Engineer: The target is a bacterial EndoU nuclease domain-containing protein from Alphaproteobacteria.

Target sequence: MAKEKPKDSIIAVRIAGGVRFAATAQNHIMLGDSTNGPGAHTGLHSFNVAAGQYPTRTVNITEHDSRVNDIYTASVSLRGGKAPKVSSFFPSDMDWNAIKAAITEAWEDCQIYAPQSEIYRQMMAKYNLGMCGMATIAGQRIWIGSMKSGKGPNGIETAFPAVNNKFN

Starting nanobody: EVQLQASGGGLVQAGGSLRLSCAASRSLSELLKMGWYRQAPGKQRELVASIFNSGSTSYPDSVKGRFAISRDNAENTVYLQMNSLKPEDTAVYYCNTFTKTGQFFWGQGTQVTVSS

Co-folded model of the target and the binder:
């Protein structure tokens, strides 16, 4: 049986250290990446009204959050309908600063409650997340998660909202 | 390319009503979402109403219960009914759309001024 270090000291260090974002996080979340992976793109969790020009795509909304309808999942594919990928999206009126604030709130929430709450750990296990917590968006408590690979030594690289308390 | 023409702004006394119109140059069936935004001097533009092609609507708390967004597919027009207007509602109102091809287009603004 392995003994872990006391969680109080780990929790205190995490809270005091704050939340950092990788230099690539803004483009990854707001614009998505053209990558060598099997899908059309990676990332892309915002269609922000003030963002620059997006590449032409096919967008089909698949589910709205019942409490915040401008949080949704959508199938997004390149021109001609190729390589569709389902992503979840923050409301379109949230710019990068607002999205960062929400992600930061969720990360701090996770640091406080995940060590002592089975619900947080069950959410992370069910959806294979490295981190999840709650933030207030449009007056509602919304789960925000990140994949295990979405946090590296340089900070948070990606995060996305749940839709109807589920991650895709 | 979608062209949007907003109209219906004006001067109204507090407690009054206005209806804004946003006519689209394309069938509303090509659009995923229509929205109304407002911007007061010195403030950031803020969402006041949106309607998705599914019929789902969204409003911030500041206007919920007072403003209503609706569509008329035959006229390719989206409306914003504004009731119980307050001086704080004074702003330039803009409509926009998000298309099925993933693009945003904006209309010109229409001024709404609510006198006390």
């Amino acid at each position: 049986m392995a003994k872990e270090k006391p969680k109080d000291s780990i929790i205190a260090v995490r809270i005091a250290g704050g939340v950092r974002f990788a230099a690539t996080a803004q483009n990854h979340i707001m614009l998505g990446d053209s990558t060598n992976g099997p899908g059309a793109h990676t990332g892309l969790h915002s269609f922000n009204v003030a963002a620059g020009q997006y590449p032409t795509r096919t967008v089909n909304i698949t589910e709205h959050d019942s409490r915040v309808n401008d949080i949704y999942t959508a199938s997004v594919s390149l021109r001609g309908g190729k390589a569709p990928k389902v992503s979840s999206f923050f409301p379109s009126d949230m710019d990068w600063n607002a999205i960062k604030a929400a992600i930061t709130e969720a990360w701090e929430d996770c640091q406080i409650y995940a060590p002592q709450s089975e619900i947080y750990r069950q959410m992370m296990a069910k959806y294979n997340l490295g981190m999840c917590g709650m933030a207030t968006i449009a007056g509602q408590r919304i789960w925000i998660g990140s994949m295990k690979s979405g946090k590296g030594p340089n900070g948070i690289e990606t995060a996305f909202p749940a839709v109807n308390n589920k991650f895709n | 390319e979608v062209q949007l023409q907003a109209s219906g702004g004006g001067l109204v006394q507090a407690g009054g009503s206005l209806r804004l119109s946003c006519a689209a140059s394309r069938s509303l069936s090509e659009l995923l979402k229509m929205g109304w935004y407002r911007q007061a001097p010195g403030k950031q533009r803020e969402l006041v109403a949106s309607i998705f092609n599914s019929g789902s609507t969204s409003y911030p708390d500041s206007v919920k219960g007072r403003f209503a967004i609706s569509r008329d597919n035959a006229e390719n027009t989206v409306y914003l009914q504004m009731n119980s207007l307050k001086p704080e509602d004074t702003a330039v109102y803009y409509c926009n759309t998000f298309t099925k091809t993933g693009q945003f287009f904006w209309g010109q603004g229409t001024q709404v001024t609510v006198s006390s």

All structures and outcomes here are computed predictions, with no experimental confirmation.

What happens when the binder's Ser56, in CDR2, goes to Ala?

Analyst: Predicted affinity is higher, and this candidate becomes the parent sequence. Serine rests against the target's Asn69; alanine keeps that contact and adds His64. Dropping the hydroxyl may let this spot sit more snugly against the target.

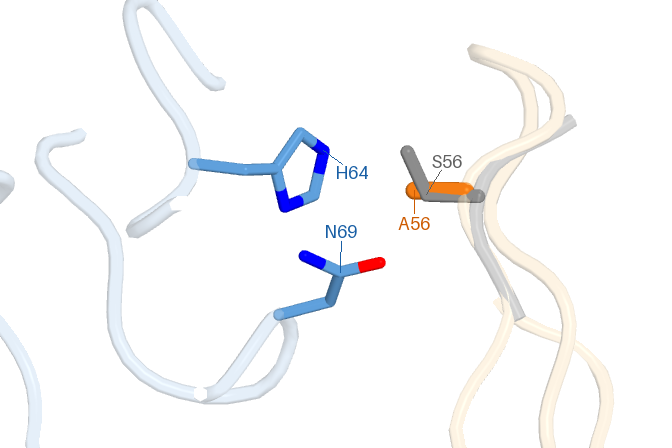
Ser56 to Ala, with the old side chain gray, the new one orange, and the target's His64 and Asn69 blue. The close-ups each come from a single predicted structure, whose polar contacts are dashed; the text goes by what most predictions agree on, which may be fewer bonds.

Engineer: And Phe104 to Met, in CDR3?

Analyst: It is far less likely to bind, by the model. The ring lies against the target's Phe47, Asn48, Val49 and Tyr54, and with methionine no reliable binding arrangement emerges. A flexible chain probably cannot replace that broad, flat surface.

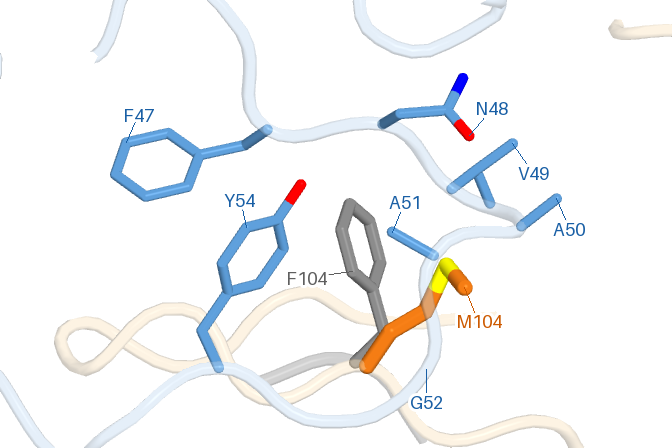
Phe104 to Met, overlaid on the parent's pose, with target residues Phe47 through Gly52 and Tyr54.

Engineer: What about Phe52 to Ile, in CDR2?

Analyst: Predicted binding is much weaker. Phenylalanine spans the target's Ile61, His64, Asn69, Asp70 and Tyr72, whereas the isoleucine candidate cannot be placed with confidence. Being hydrophobic seems insufficient without the ring's reach and shape.

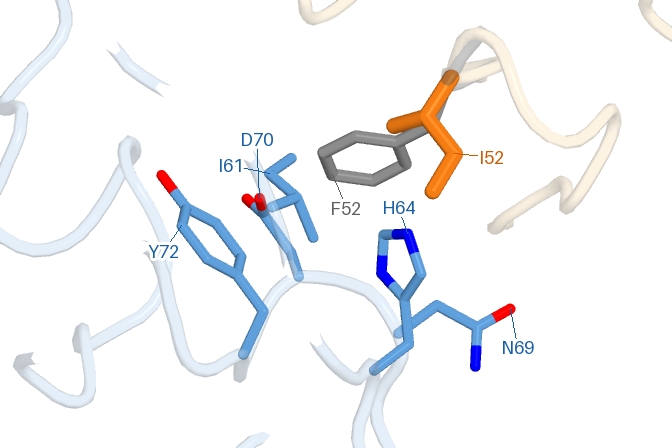
Phe52 to Ile, overlaid on the parent's pose, with the target's Ile61, His64, Asn69, Asp70 and Tyr72.

Engineer: How does Lys33 to Ser, in CDR1, fare?

Analyst: It scores far below the parent sequence. Lysine forms a salt bridge with the target's Asp70 and a hydrogen bond to Ser92, while the short, neutral serine finds no lasting partner. The binder also shifts, and its framework Trp106 leaves the target's Val49, suggesting that the charge pair helps set the whole orientation.

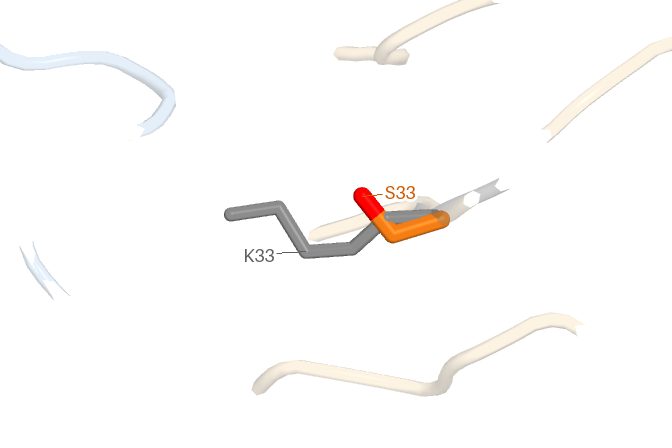
Lys33 to Ser, with the old binder overlaid on the new pose.

Engineer: Suppose we change Phe98 to Leu, in CDR3?

Analyst: The predicted effect is strongly negative. The binder's ring meets the target's Phe47, and with leucine the model settles on no convincing complex. Contact between aromatic rings may be what this spot favors.

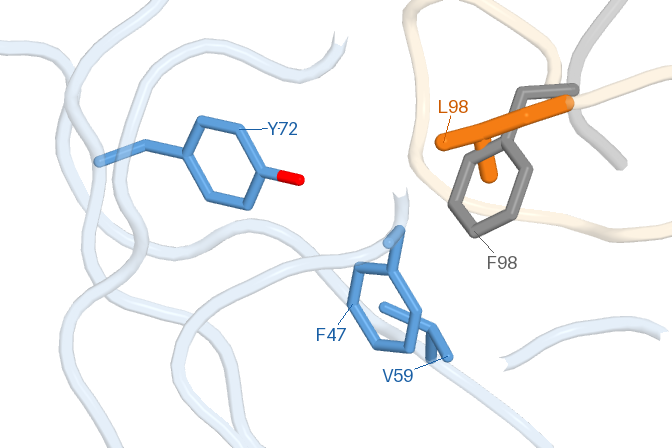
Phe98 to Leu, with the target's Phe47, Val59 and Tyr72.

Engineer: What do Lys100 to Phe and Gln103 to Ser do together in CDR3?

Analyst: Predicted affinity is much lower. Lys100 hydrogen-bonds backbone to backbone with the target's Val59; phenylalanine instead leans on Phe47 and Val59. Gln103 bonds to the backbone of the target's Tyr54, while serine only grazes Ala50. The binder's Thr101 also loses its backbone bond to the target's Arg57. The added packing apparently cannot repay the lost bonds, though neither swap can be blamed alone.

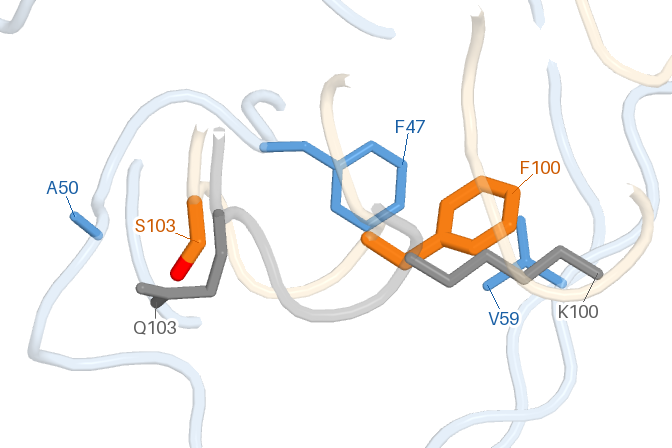
Lys100 to Phe and Gln103 to Ser, with the old binder overlaid on the new pose, beside the target's Phe47, Ala50 and Val59.

Engineer: And Phe104 to Pro?

Analyst: This candidate scores below the parent sequence. Of the ring's target partners, proline keeps only Tyr54. The binder's Phe98 picks up Asn48 and Val49 on the target, but its Thr101 loses the bond to Arg57. Proline covers less surface and constrains the backbone, which may reshape the loop.

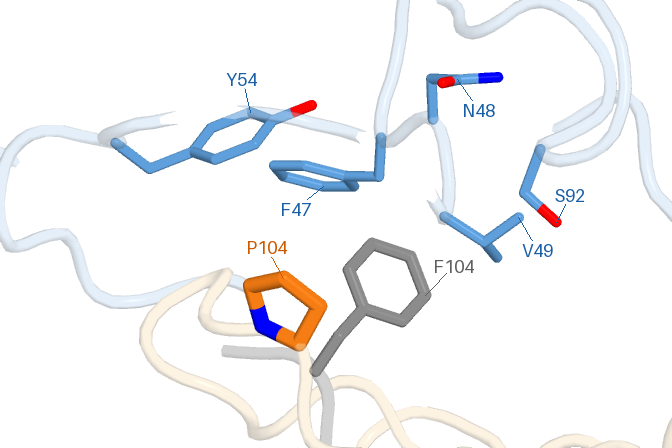
Phe104 to Pro, with the target's Phe47, Asn48, Val49, Tyr54 and Ser92.

Engineer: What comes of Gly102 to Leu, also in CDR3?

Analyst: Predicted binding is weaker. Glycine just brushes the target's Tyr54, Arg57 and Val59, and leucine presses against these and Phe47. However, the binder's Thr101 and Gln103 lose their hydrogen bonds to Arg57 and Tyr54, and its Phe104 comes off Phe47. The extra bulk seems to gain contacts by displacing its neighbors.

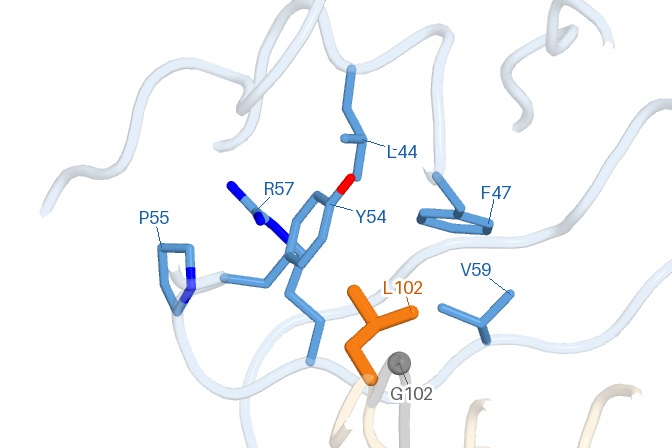
Gly102 to Leu, with the target's Leu44, Phe47, Tyr54, Pro55, Arg57 and Val59.

Engineer: How about Ala56 to Val combined with Phe98 to Leu?

Analyst: By the model, the pair is less likely to bind. Valine still meets the target's His64 and Asn69, and leucine still meets Phe47, but the binder's Ser54 loses its hydrogen bond to His64. The setback is smaller than with Phe98 to Leu alone, which the contacts do not explain.

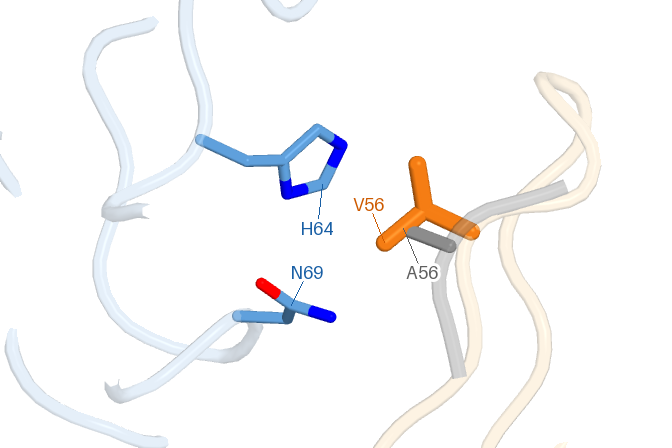
Ala56 to Val, with the target's His64 and Asn69.

Engineer: What does Leu32 to Glu do in CDR1?

Analyst: Predicted affinity is far lower. Leucine nestles against Val59 and Ile61 on a target strand, and glutamate leaves the binder without a dependable placement. Burying a charge against those nonpolar side chains is probably costly.

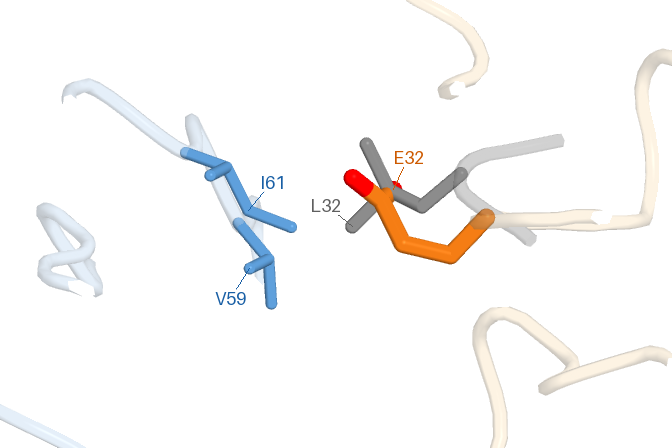
Leu32 to Glu, with the target's Val59 and Ile61.

Engineer: And Phe52 to Val?

Analyst: It scores far below the parent sequence. As with isoleucine, the model finds no trustworthy fit. Both branched side chains appear too small or wrongly shaped to cover the target patch around Ile61, His64 and Tyr72.

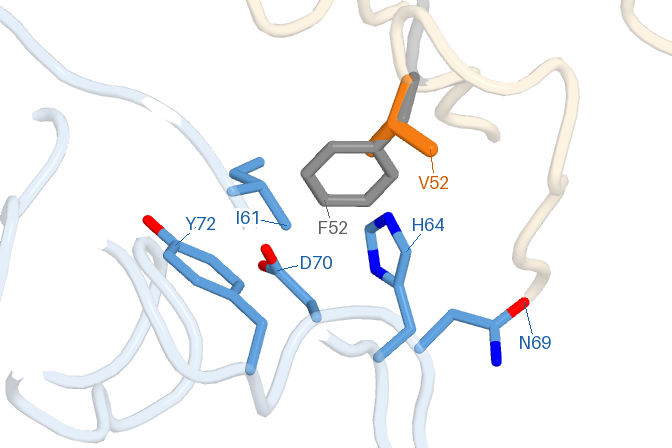
Phe52 to Val, overlaid on the parent's pose, with the target's Ile61, His64, Asn69, Asp70 and Tyr72.

Engineer: What about Phe104 to Tyr?

Analyst: Predicted binding is stronger, so Tyr104 joins Ala56 in the parent sequence. The ring no longer lies against the target's Tyr54, but it keeps Phe47, Asn48 and Val49 and adds a hydrogen bond to the Phe47 backbone. Unlike methionine or proline, tyrosine preserves the aromatic face while offering a hydroxyl, which plausibly explains the gain.

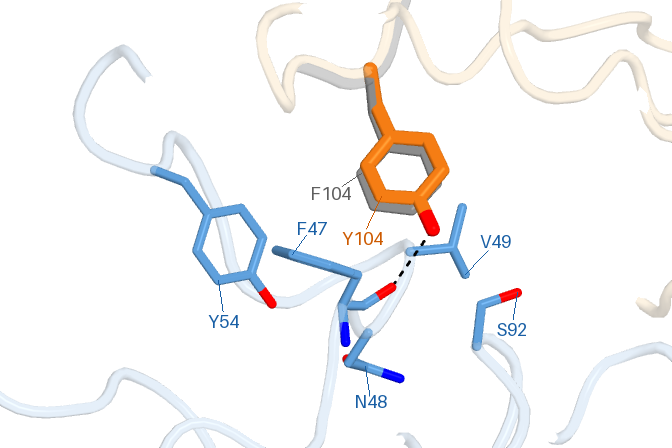
Phe104 to Tyr, with the target's Phe47, Asn48, Val49, Tyr54 and Ser92.

Engineer: How do Ser54 to Thr, in CDR2, and Gln103 to Ser fare together?

Analyst: The predicted effect is positive, and both swaps enter the parent sequence. Threonine keeps serine's hydrogen bond to the target's His64 and, with its extra methyl group, packs against Ile61 and His64. Binder position 103 only skims the target before and after. Nearby, the binder's Phe98 gains contact with the target's Tyr54, its Gly102 bonds to the Tyr54 backbone, and its Thr101 backbone switches from the target's Arg57 to Thr56. Either swap, or both, could be responsible.

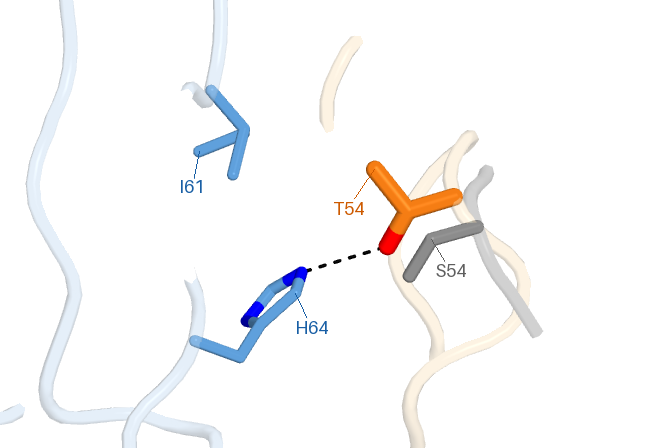
Ser54 to Thr, with the target's Ile61 and His64.

Engineer: What happens with Thr57 to Gln, in CDR2, plus Lys100 to Phe?

Analyst: Predicted affinity is lower. Binder position 57 keeps its backbone hydrogen bond to the target's Asn69. Position 100 loses its backbone pairing with the target's Val59 and only glances along Thr56 through Val59. Both candidates carrying Phe100 lose that bond, which casts suspicion on it, but it never appears alone.

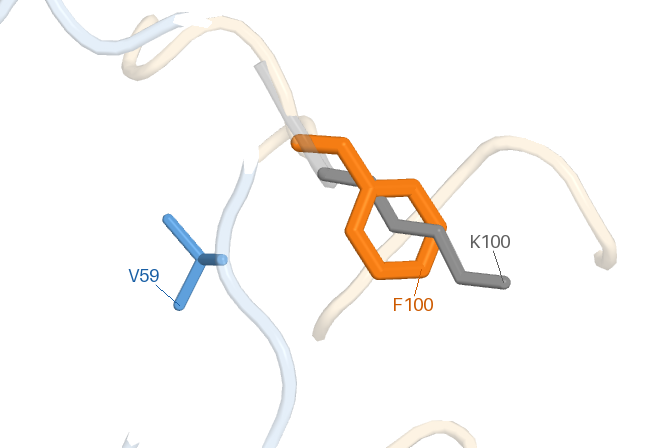
Lys100 to Phe, with the target's Val59.

Engineer: And Tyr104 to Glu?

Analyst: That candidate is much less likely to bind, by the model. Tyrosine covers the target's Phe47, Asn48 and Val49 and bonds to the backbones of Phe47 and Gly52; glutamate retains only Val49. The binder's Leu32 gains contact with Phe47, but its Phe98, Thr101 and Gly102 lose interactions with the target's Tyr54 and Thr56. Replacing the ring with a charged chain seems to loosen much of CDR3.

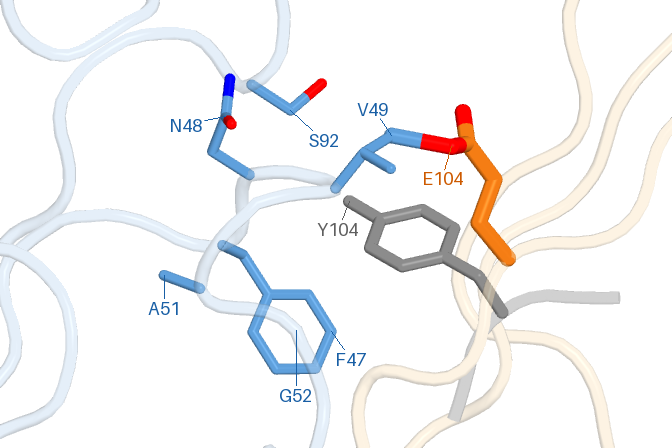
Tyr104 to Glu, with the target's Phe47, Asn48, Val49, Ala51, Gly52 and Ser92.

Engineer: Which design comes out best overall?

Analyst: The one combining Ser54 to Thr, Ser56 to Ala, Gln103 to Ser and Phe104 to Tyr. Its predicted binding is far stronger than the starting nanobody's, and its interface is modelled with confidence.

Final sequence: EVQLQASGGGLVQAGGSLRLSCAASRSLSELLKMGWYRQAPGKQRELVASIFNTGATSYPDSVKGRFAISRDNAENTVYLQMNSLKPEDTAVYYCNTFTKTGSYFWGQGTQVTVSS

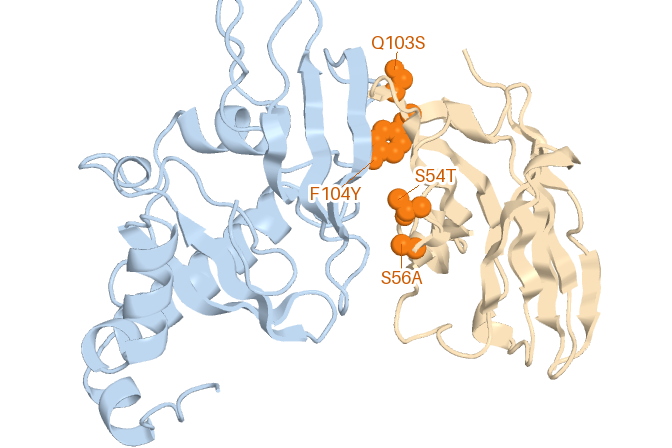
The final complex, with the target pale blue, the binder pale orange, and side chains that differ from the start as orange spheres.

Engineer: So what does this target want from a binder?

Analyst: The predictions favor aromatic rings at binder positions 52, 98 and 104. Phe52 covers the target's Ile61, His64, Asp70 and Tyr72, and Phe98 meets its Phe47 and Tyr54. Tyr104 lies along the target loop from Phe47 to Val49 and hydrogen-bonds to its backbone.

In CDR1, they favor a nonpolar Leu32 against the target's Val59 and Ile61, and a long, positive Lys33 reaching its Asp70 and Ser92. In CDR2, compact side chains suit the area around the target's His64: Ala56, and possibly Thr54, whose benefit appears only alongside Ser103. CDR3 also holds on through its main chain, with binder residues 100 to 102 bonding to the target's Val59, Thr56 and Tyr54.

The predictions argue against trading the rings for nonaromatic side chains, putting glutamate at binder position 32 or 104, or giving up the Lys33 salt bridge. They also disfavor bulk at 102 and perhaps a ring at 100, where new contacts come with the loss of the loop's backbone hydrogen bonds.